# Side-chain changes in a nanobody against a peptidase C39 domain

The target was a peptidase C39 domain-containing protein from Desulfovibrionaceae: MVMERVIQENATGCGLACVAMVARVPYAEVRSLAVEHLGFDSIGPFYTDLDDLRYMLDWYGYGVLRWTPFKSYDSVSPLCVLEIERSGIYNHWVLLIKCALDRYVLDPFPDVKTERRRDWWRLRPISYANIIKL

The starting binder was a nanobody, numbered sequentially along its chain: QVQLVESGGGLVQAGGSLRLSCAASGSIPSMNVMGWYRQAPGKQRELVAAIYDTGKARYADSVKGRFTISRDNAKNTVYLQMNSLKPGDTAVYYCNLFFRRDGEPYDYWGQGTQVTVSS

Predicted structure:
């Protein structure tokens, strides 16, 4: 199954976009869930932590396993969210996909022009959480 | 079937405090969200606060610093401590419980409890 990149529609919405990619739903649908049920303000900010991701993905039938410090790409599951260190106050969420013949990142940040980033060695992940289908 | 029973509403002077409670009965998954919403006459229902089973909470801007949501997971009960009440807080307050079971979403509401803040 091929996973399609979703570009975040809010500056703070990278976590929402990661949920949209996994769940294969529009970004705006995930934003509505956050606002209607999880207490997010309708105009944001939409920063998400692992509890937020866990609840949103559970809504769509996906489990998010325990937050784990990042050590290597060899130790993560075939589907996970990565927390990427950025300069400034807030970190960034991206989606990592590993399969037998490929490893790529779907980055929802609009300035990233590549649909599937294969330069994953240039990222600075600090943590991850594996995603499973429930 | 899940039922929600609110209590603790009433009449209070501006600047005063009230504590709302909502007990949920029935079979409830451990992973759930409880919350409080309110509706004033002629207005749309609005979120006041939501709390995950983990204790993580979010608040509407209009109540931040004045209201505190908390929960007791052993009792499946959510509380709303309302301090520094203003006439604009006058509304019917509704308890909400939201979860997913067997691939289906469930969204339960209480009957509501009136809070009236006099000036």
């Amino acid at each position: 199954m091929v996973m399609e990149r979703v570009i975040q529609e809010n500056a703070t919405g990278c976590g929402l976009a990661c949920v949209a990619m996994v769940a294969r739903v529009p970004y705006a649908e995930v934003r509505s869930l956050a606002v209607e049920h999880l207490g997010f303000d309708s105009i944001g900010p939409f920063y998400t932590d692992l509890d937020d991701l866990r609840y949103m993905l559970d809504w769509y039938g996906y489990g998010v396993l325990r937050w784990t410090p990042f050590k290597s790409y060899d130790s993560v599951s075939p589907l996970c969210v990565l927390e990427i260190e950025r300069s400034g106050i807030y970190n960034h969420w991206v989606l990592l996909i590993k399969c037998a013949l490929d490893r790529y990142v779907l980055d929802p940040f609009p300035d990233v022009k590549t649909e599937r980033r294969r330069d994953w060695w240039r990222l600075r992940p600090i943590s991850y959480a594996n995603i499973i289908k429930l | 079937q899940v039922q929600l029973v609110e209590s603790g509403g009433g009449l209070v002077q501006a600047g005063g405090s009230l504590r709302l409670s909502c007990a949920a009965s029935g079979s409830i998954p451990s992973m759930n969200v409880m919350g409080w919403y309110r509706q004033a006459p002629g207005k749309q229902r609005e979120l006041v606060a939501a709390i995950y089973d983990t204790g993580k909470a979010r608040y509407a801007d209009s109540v931040k610093g004045r209201f505190t949501i908390s929960r007791d997971n052993a009792k499946n009960t959510v509380y709303l401590q309302m301090n520094s009440l203003k006439p604009g807080d006058t509304a019917v307050y509704y308890c909400n419980l939201f979860f997913r079971r067997d691939g289906e979403p469930y969204d339960y509401w209480g009957q509501g409890t009136q809070v009236t803040v006099s000036s």

The site comprised helical target residues around His37, Leu38, Tyr55 and Trp59, flanked by acidic Asp49, Asp51 and Asp52 and a loop bearing Gly39 and Phe40. All structures and outcomes were computed, and no affinity was measured. Each design was built on and compared with the reference, the best design so far. Changed residues always belong to the binder.

## A50Y/F98E

Ala50 (CDR2) grazed target His37, Leu38 and Gly39, while Phe98 (CDR3) packed against target His37 and Trp59. The predicted result was a large loss of binding, with no reliable pose. Tyrosine may have crowded the interface, or glutamate may have suited the aromatic patch poorly.

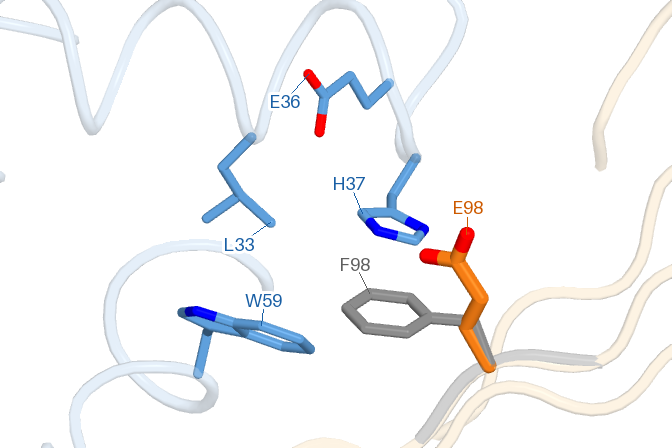
F98E overlaid on the reference pose near target His37 and Trp59, with the old side chain gray, the new orange and target residues blue. Each close-up shows one of several predicted models, with close polar atoms joined by dashes; the discussion ignores those that don't recur across predictions.

## T54V/R100A

Thr54 (CDR2) hydrogen-bonded to target Asp51. Arg100 (CDR3) lay against target Trp59 and Tyr60 and hydrogen-bonded to the backbone of Asp58 and Trp59. The changes were predicted to tighten binding, and became part of the reference.

Val54 only brushed target Asp51 and Tyr55, while Ala100 still met Trp59. Binder Val33 and Ala50 gained packing on target Leu38, although Asn32 and Asp53 lost backbone hydrogen bonds to target Tyr55. Better nonpolar seating may have outweighed the lost polar contacts.

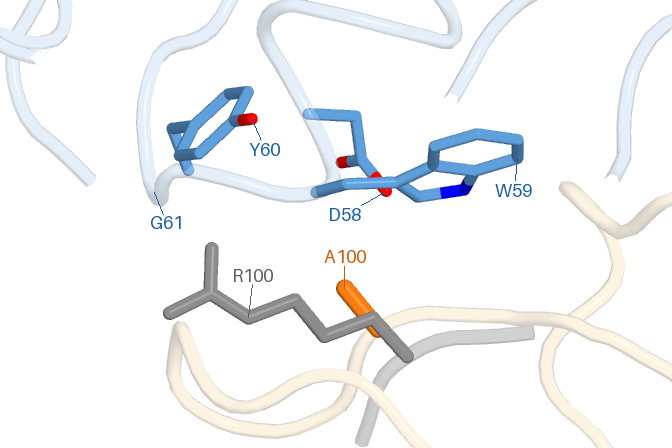
R100A beside target Asp58, Trp59 and Tyr60.

## D53K/R58L

In CDR2, Asp53 hydrogen-bonded to target Tyr55. Arg58 formed a salt bridge with target Asp52, hydrogen-bonded to the Leu38 backbone and lay along Gly39 and Phe40. Predicted affinity fell sharply, and no dependable pose emerged. Leucine could replace neither polar interaction of arginine, though the charge reversal at 53 may also have contributed.

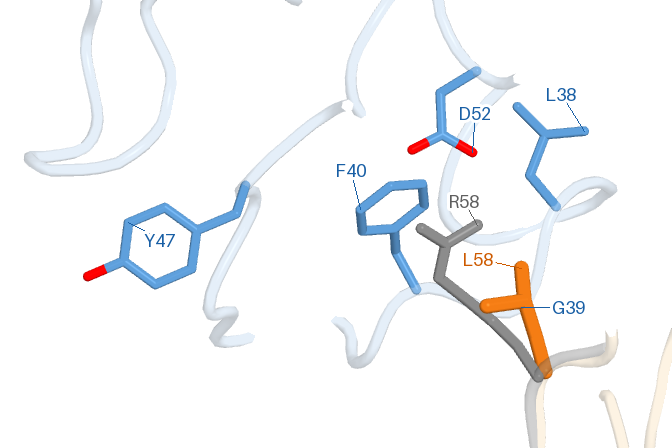
R58L overlaid on the reference pose near target Leu38, Phe40 and Asp52.

## V54N/N96G

Val54 lightly touched target Asp51 and Tyr55, and Asn96 (CDR3) grazed target His37. Modelled binding seemed far weaker, with the pose unresolved. Such marginal contacts did not explain the loss, although glycine might have loosened the base of CDR3.

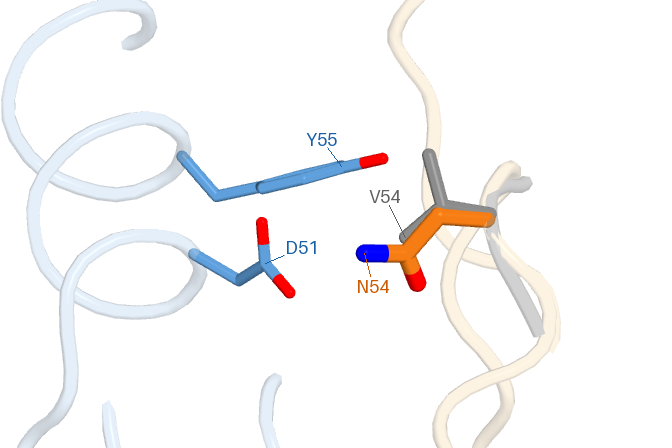
V54N overlaid on the reference pose near target Asp51 and Tyr55.

## N96T/F98L

Asn96 sat at the edge of target His37, and Phe98 rested on His37 and Trp59. The pair was expected to weaken binding greatly.

Thr96 made no stable contact, while Leu98 kept both of phenylalanine's partners. Binder Pro105 gained packing on target Trp59, and Arg58 lost its hydrogen bond to target Leu38. These shifts explained little, but leucine may have fitted between the rings less well than a flat aromatic.

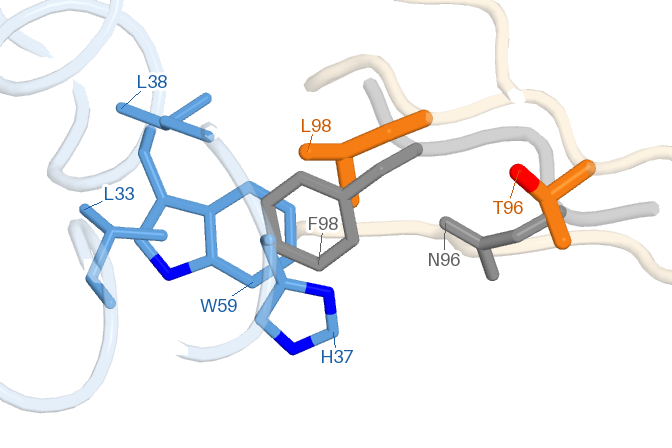
F98L and N96T near target His37, Leu38 and Trp59.

## N32Y/Y52I

Asn32 (CDR1) brushed target Tyr55. Tyr52 (CDR2) contacted target Leu38, Asp51, Asp52 and Tyr55, hydrogen-bonding to Asp52. The calculation gave a large loss of binding and no trustworthy pose. Isoleucine may have fitted this partly acidic surface poorly, or Tyr32 may have been too bulky.

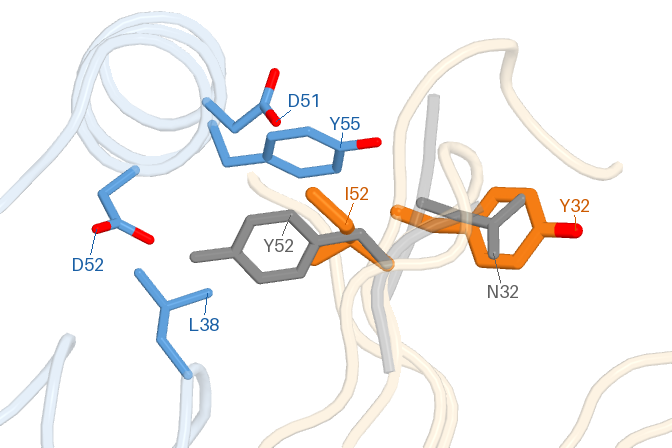
Y52I and N32Y overlaid on the reference pose near target Asp52 and Tyr55.

## Y52K/V54L/D107Y

Tyr52 spanned target Leu38, Asp51, Asp52 and Tyr55. Val54 grazed target Asp51 and Tyr55, and Asp107 (CDR3) grazed target His37. The model suggested a much looser binder that could not be placed reliably. Lysine offered a complementary charge, but its shape or either other change may have outweighed that.

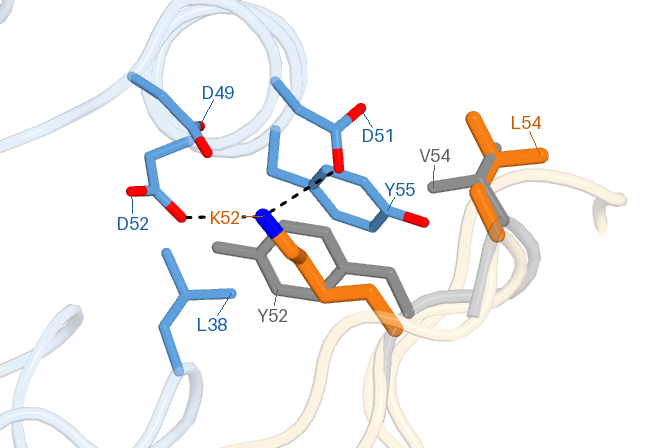
Y52K and V54L near target Asp51, Asp52 and Tyr55.

## V33L/Y52F

Val33 (CDR1) packed against target Leu38 and Tyr55, which Tyr52 also contacted while hydrogen-bonding to Asp52. Computed affinity dropped steeply, leaving the pose uncertain. Phenylalanine kept the ring's bulk without its hydroxyl, and the longer leucine may have crowded the same patch.

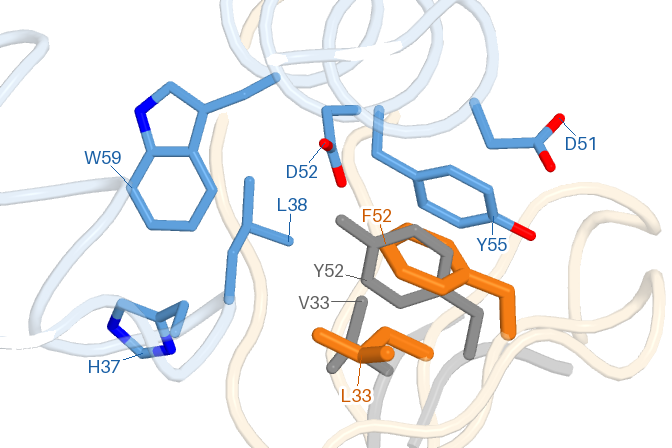
Y52F and V33L near target Leu38, Asp52 and Tyr55.

## Y52N/R58M

Both original residues engaged target Asp52, Tyr52 by a hydrogen bond and Arg58 by a salt bridge. Predicted binding strength was far below the reference, without a credible pose. Methionine retained much of arginine's length but no charge, possibly leaving the target's carboxylate poorly compensated.

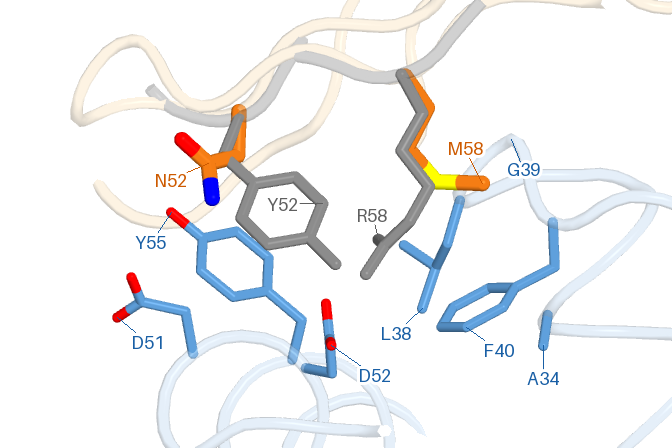
R58M and Y52N overlaid on the reference pose near target Leu38, Phe40 and Asp52.

## V54I/P105K/D107N

All three original residues made only glancing contacts: Val54 with target Asp51 and Tyr55, Pro105 (CDR3) with target Trp59, and Asp107 with target His37. The changes were predicted to strengthen binding greatly, and were carried forward.

Ile54 now packed against target Asp51 and Tyr55, and Lys105 against Trp59, while Asn107 remained peripheral. Binder Phe98 reached target Leu38, though Arg58 lost its hydrogen bond to that residue. Longer side chains plausibly filled gaps, and a more positive binder may have suited the acidic site, but no change was tested alone.

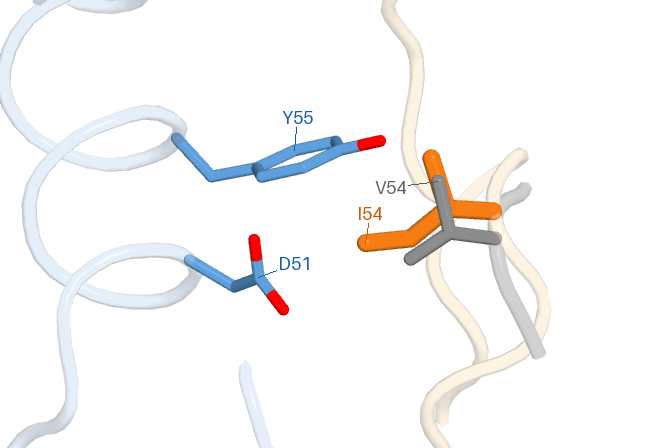
V54I beside target Asp51 and Tyr55.

## D53T/K56R

Asp53 hydrogen-bonded to target Tyr55, and Lys56 (CDR2) formed salt bridges with target Asp49 and Asp52. The modelled outcome was a large loss of binding, with no settled pose. The contacts gave no clear explanation, although threonine's branching or arginine's broader tip may have fitted badly.

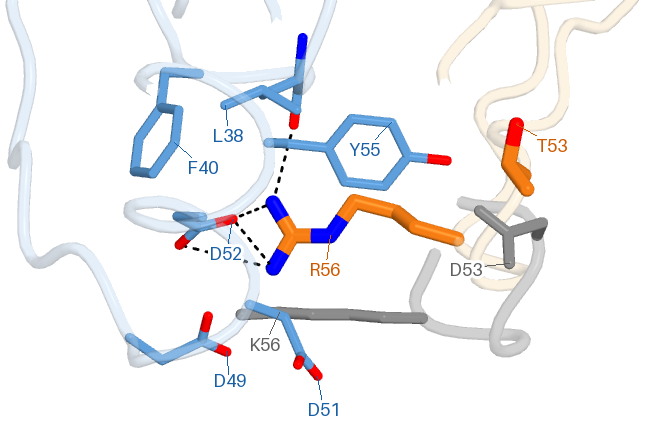
K56R and D53T near target Asp49, Asp52 and Tyr55.

## N32G/K105R

Asn32 skimmed target Tyr55, and Lys105 lay on target Trp59. Binding was predicted to be about as tight as before, and the reference stood. Gly32 still grazed target Tyr55. Arg105 traded tryptophan packing for a salt bridge with target Glu29, and binder Phe98 lost its packing on target Leu38, so gains and losses perhaps cancelled.

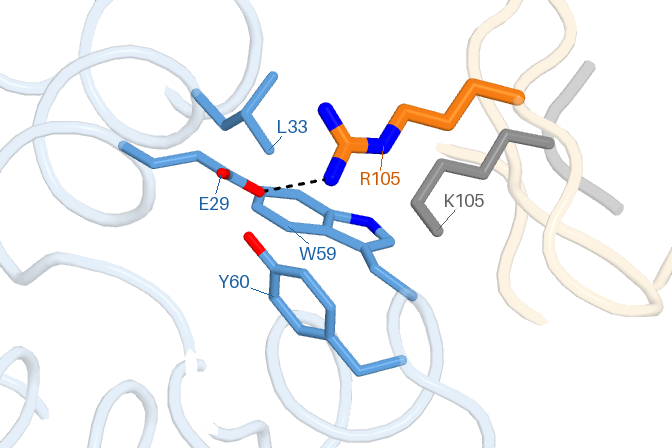
K105R near target Glu29, Leu33 and Trp59.

## R58S/F98M/F99L

Arg58 paired with target Asp52 and covered Leu38 through Phe40. Phe98 contacted target His37, Leu38 and Trp59, while Phe99 (CDR3) only brushed Trp59. Predicted affinity declined greatly, and no pose was convincing. Removing a salt bridge and an aromatic contact together probably undermined both sides of the interface.

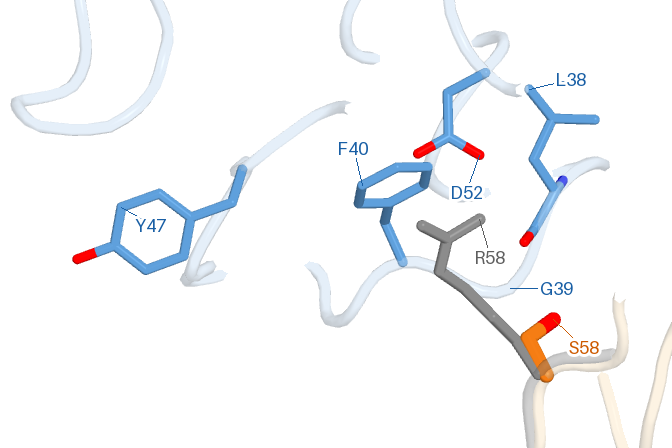
R58S overlaid on the reference pose near target Leu38, Phe40 and Asp52.

## Y52T/D53S

Tyr52 covered target Leu38, Asp51, Asp52 and Tyr55 and hydrogen-bonded to Asp52, while Asp53 hydrogen-bonded to Tyr55. Modelled binding appeared stronger, and this design became the reference.

Thr52 packed only on target Tyr55. Ser53 kept the hydrogen bond to that tyrosine, and both Ser53 and Ile54 gained backbone hydrogen bonds to it. Binder Arg58 regained its bond to target Leu38, Lys105 reached target Leu33, and Phe98 lost its packing on target Leu38. Two small hydroxyl-bearing residues may have let CDR2 settle closer. Tyr52 was thus replaceable in this pairing, despite the earlier losses.

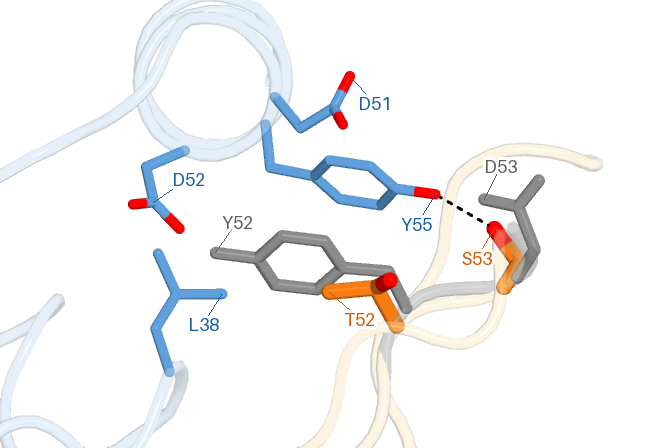
Y52T and D53S near target Asp51, Asp52 and Tyr55.

## T52I/A100K

Thr52 rested on target Tyr55, and Ala100 on target Trp59. The pair was expected to weaken binding severely. The nanobody adopted a different pose, with Ile52 against target Ser87 and Ile89 and Lys100 in a salt bridge with target Asp49. Either larger side chain may have disrupted the original fit.

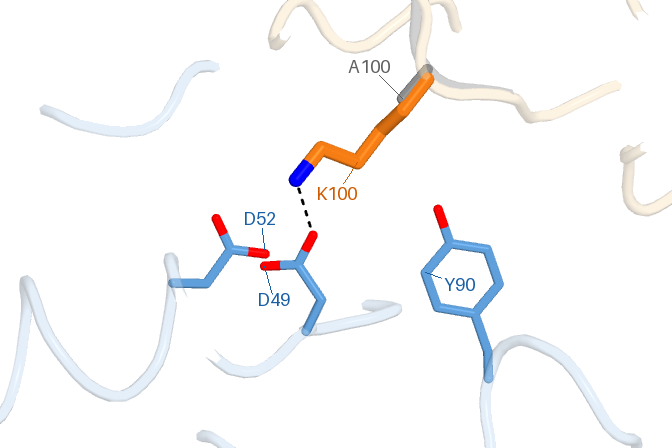
A100K, with the two binders superposed, near target Asp49, Asp52 and Tyr90.

## R58L/A100E

Arg58 engaged target Asp52 and Leu38 through Phe40, while Ala100 contacted target Trp59. The prediction was a large loss of binding, again in a shifted pose. Leu58 merely grazed target Ala11 and Thr12. Glu100 packed on and hydrogen-bonded to target Tyr90, but sat near the like-charged Asp49 and Asp52. Losing arginine's anchorage and adding an acid may both have disfavored the original pose.

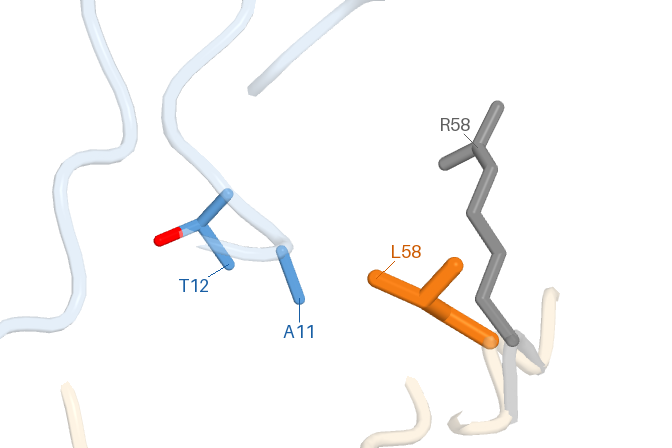
R58L, with the two binders superposed, near target Ala11 and Thr12.

## N96H/F98L

Asn96 lightly contacted target His37, and Phe98 packed on His37 and Trp59. The computed binder was much looser and lacked a reliable pose. This second loss involving Leu98 suggested a preference for the ring, although position 96 changed both times.

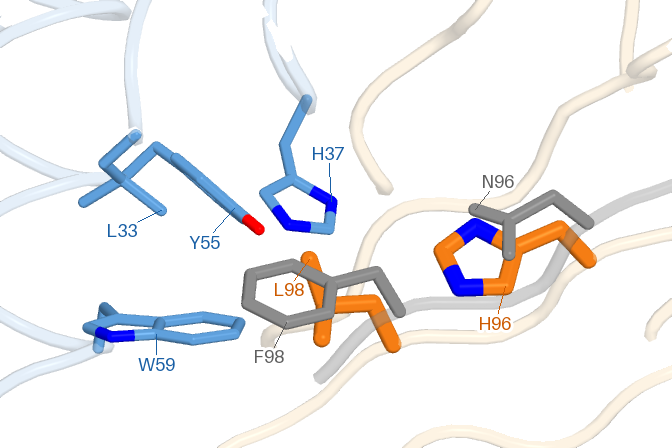
F98L and N96H near target His37, Tyr55 and Trp59.

## The final design and the target's preferences

The best design carried Y52T/D53S/T54I/R100A/P105K/D107N and was predicted to bind far better than the start, with a confidently modelled interface: QVQLVESGGGLVQAGGSLRLSCAASGSIPSMNVMGWYRQAPGKQRELVAAITSIGKARYADSVKGRFTISRDNAKNTVYLQMNSLKPGDTAVYYCNLFFARDGEKYNYWGQGTQVTVSS

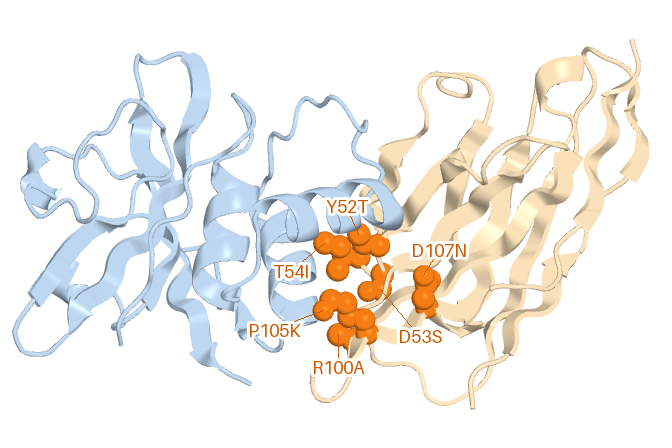
The final complex, with the target pale blue, the binder pale orange and side chains differing from the start as orange spheres.

Because changes always came in groups, preferences at single positions remain inferences. Around target Tyr55, the predictions favored nonpolar packing from binder Met31, Val33 and Ile54, with small, polar Thr52 and Ser53. At target Asp49 and Asp52, they favored keeping the positive charges of binder Lys56 and Arg58, the latter also gripping the target's Leu38 backbone and adjoining loop. Around target Trp59, they favored aromatic Phe98, small Ala100 and a long, basic side chain at binder position 105.

The predictions argued against uncharged replacements for Arg58, nonaromatic replacements for Phe98 and larger charged residues at 100. Every design that altered binder Asn96 also fared much worse, so sparse contact with the target did not make a position safe to change.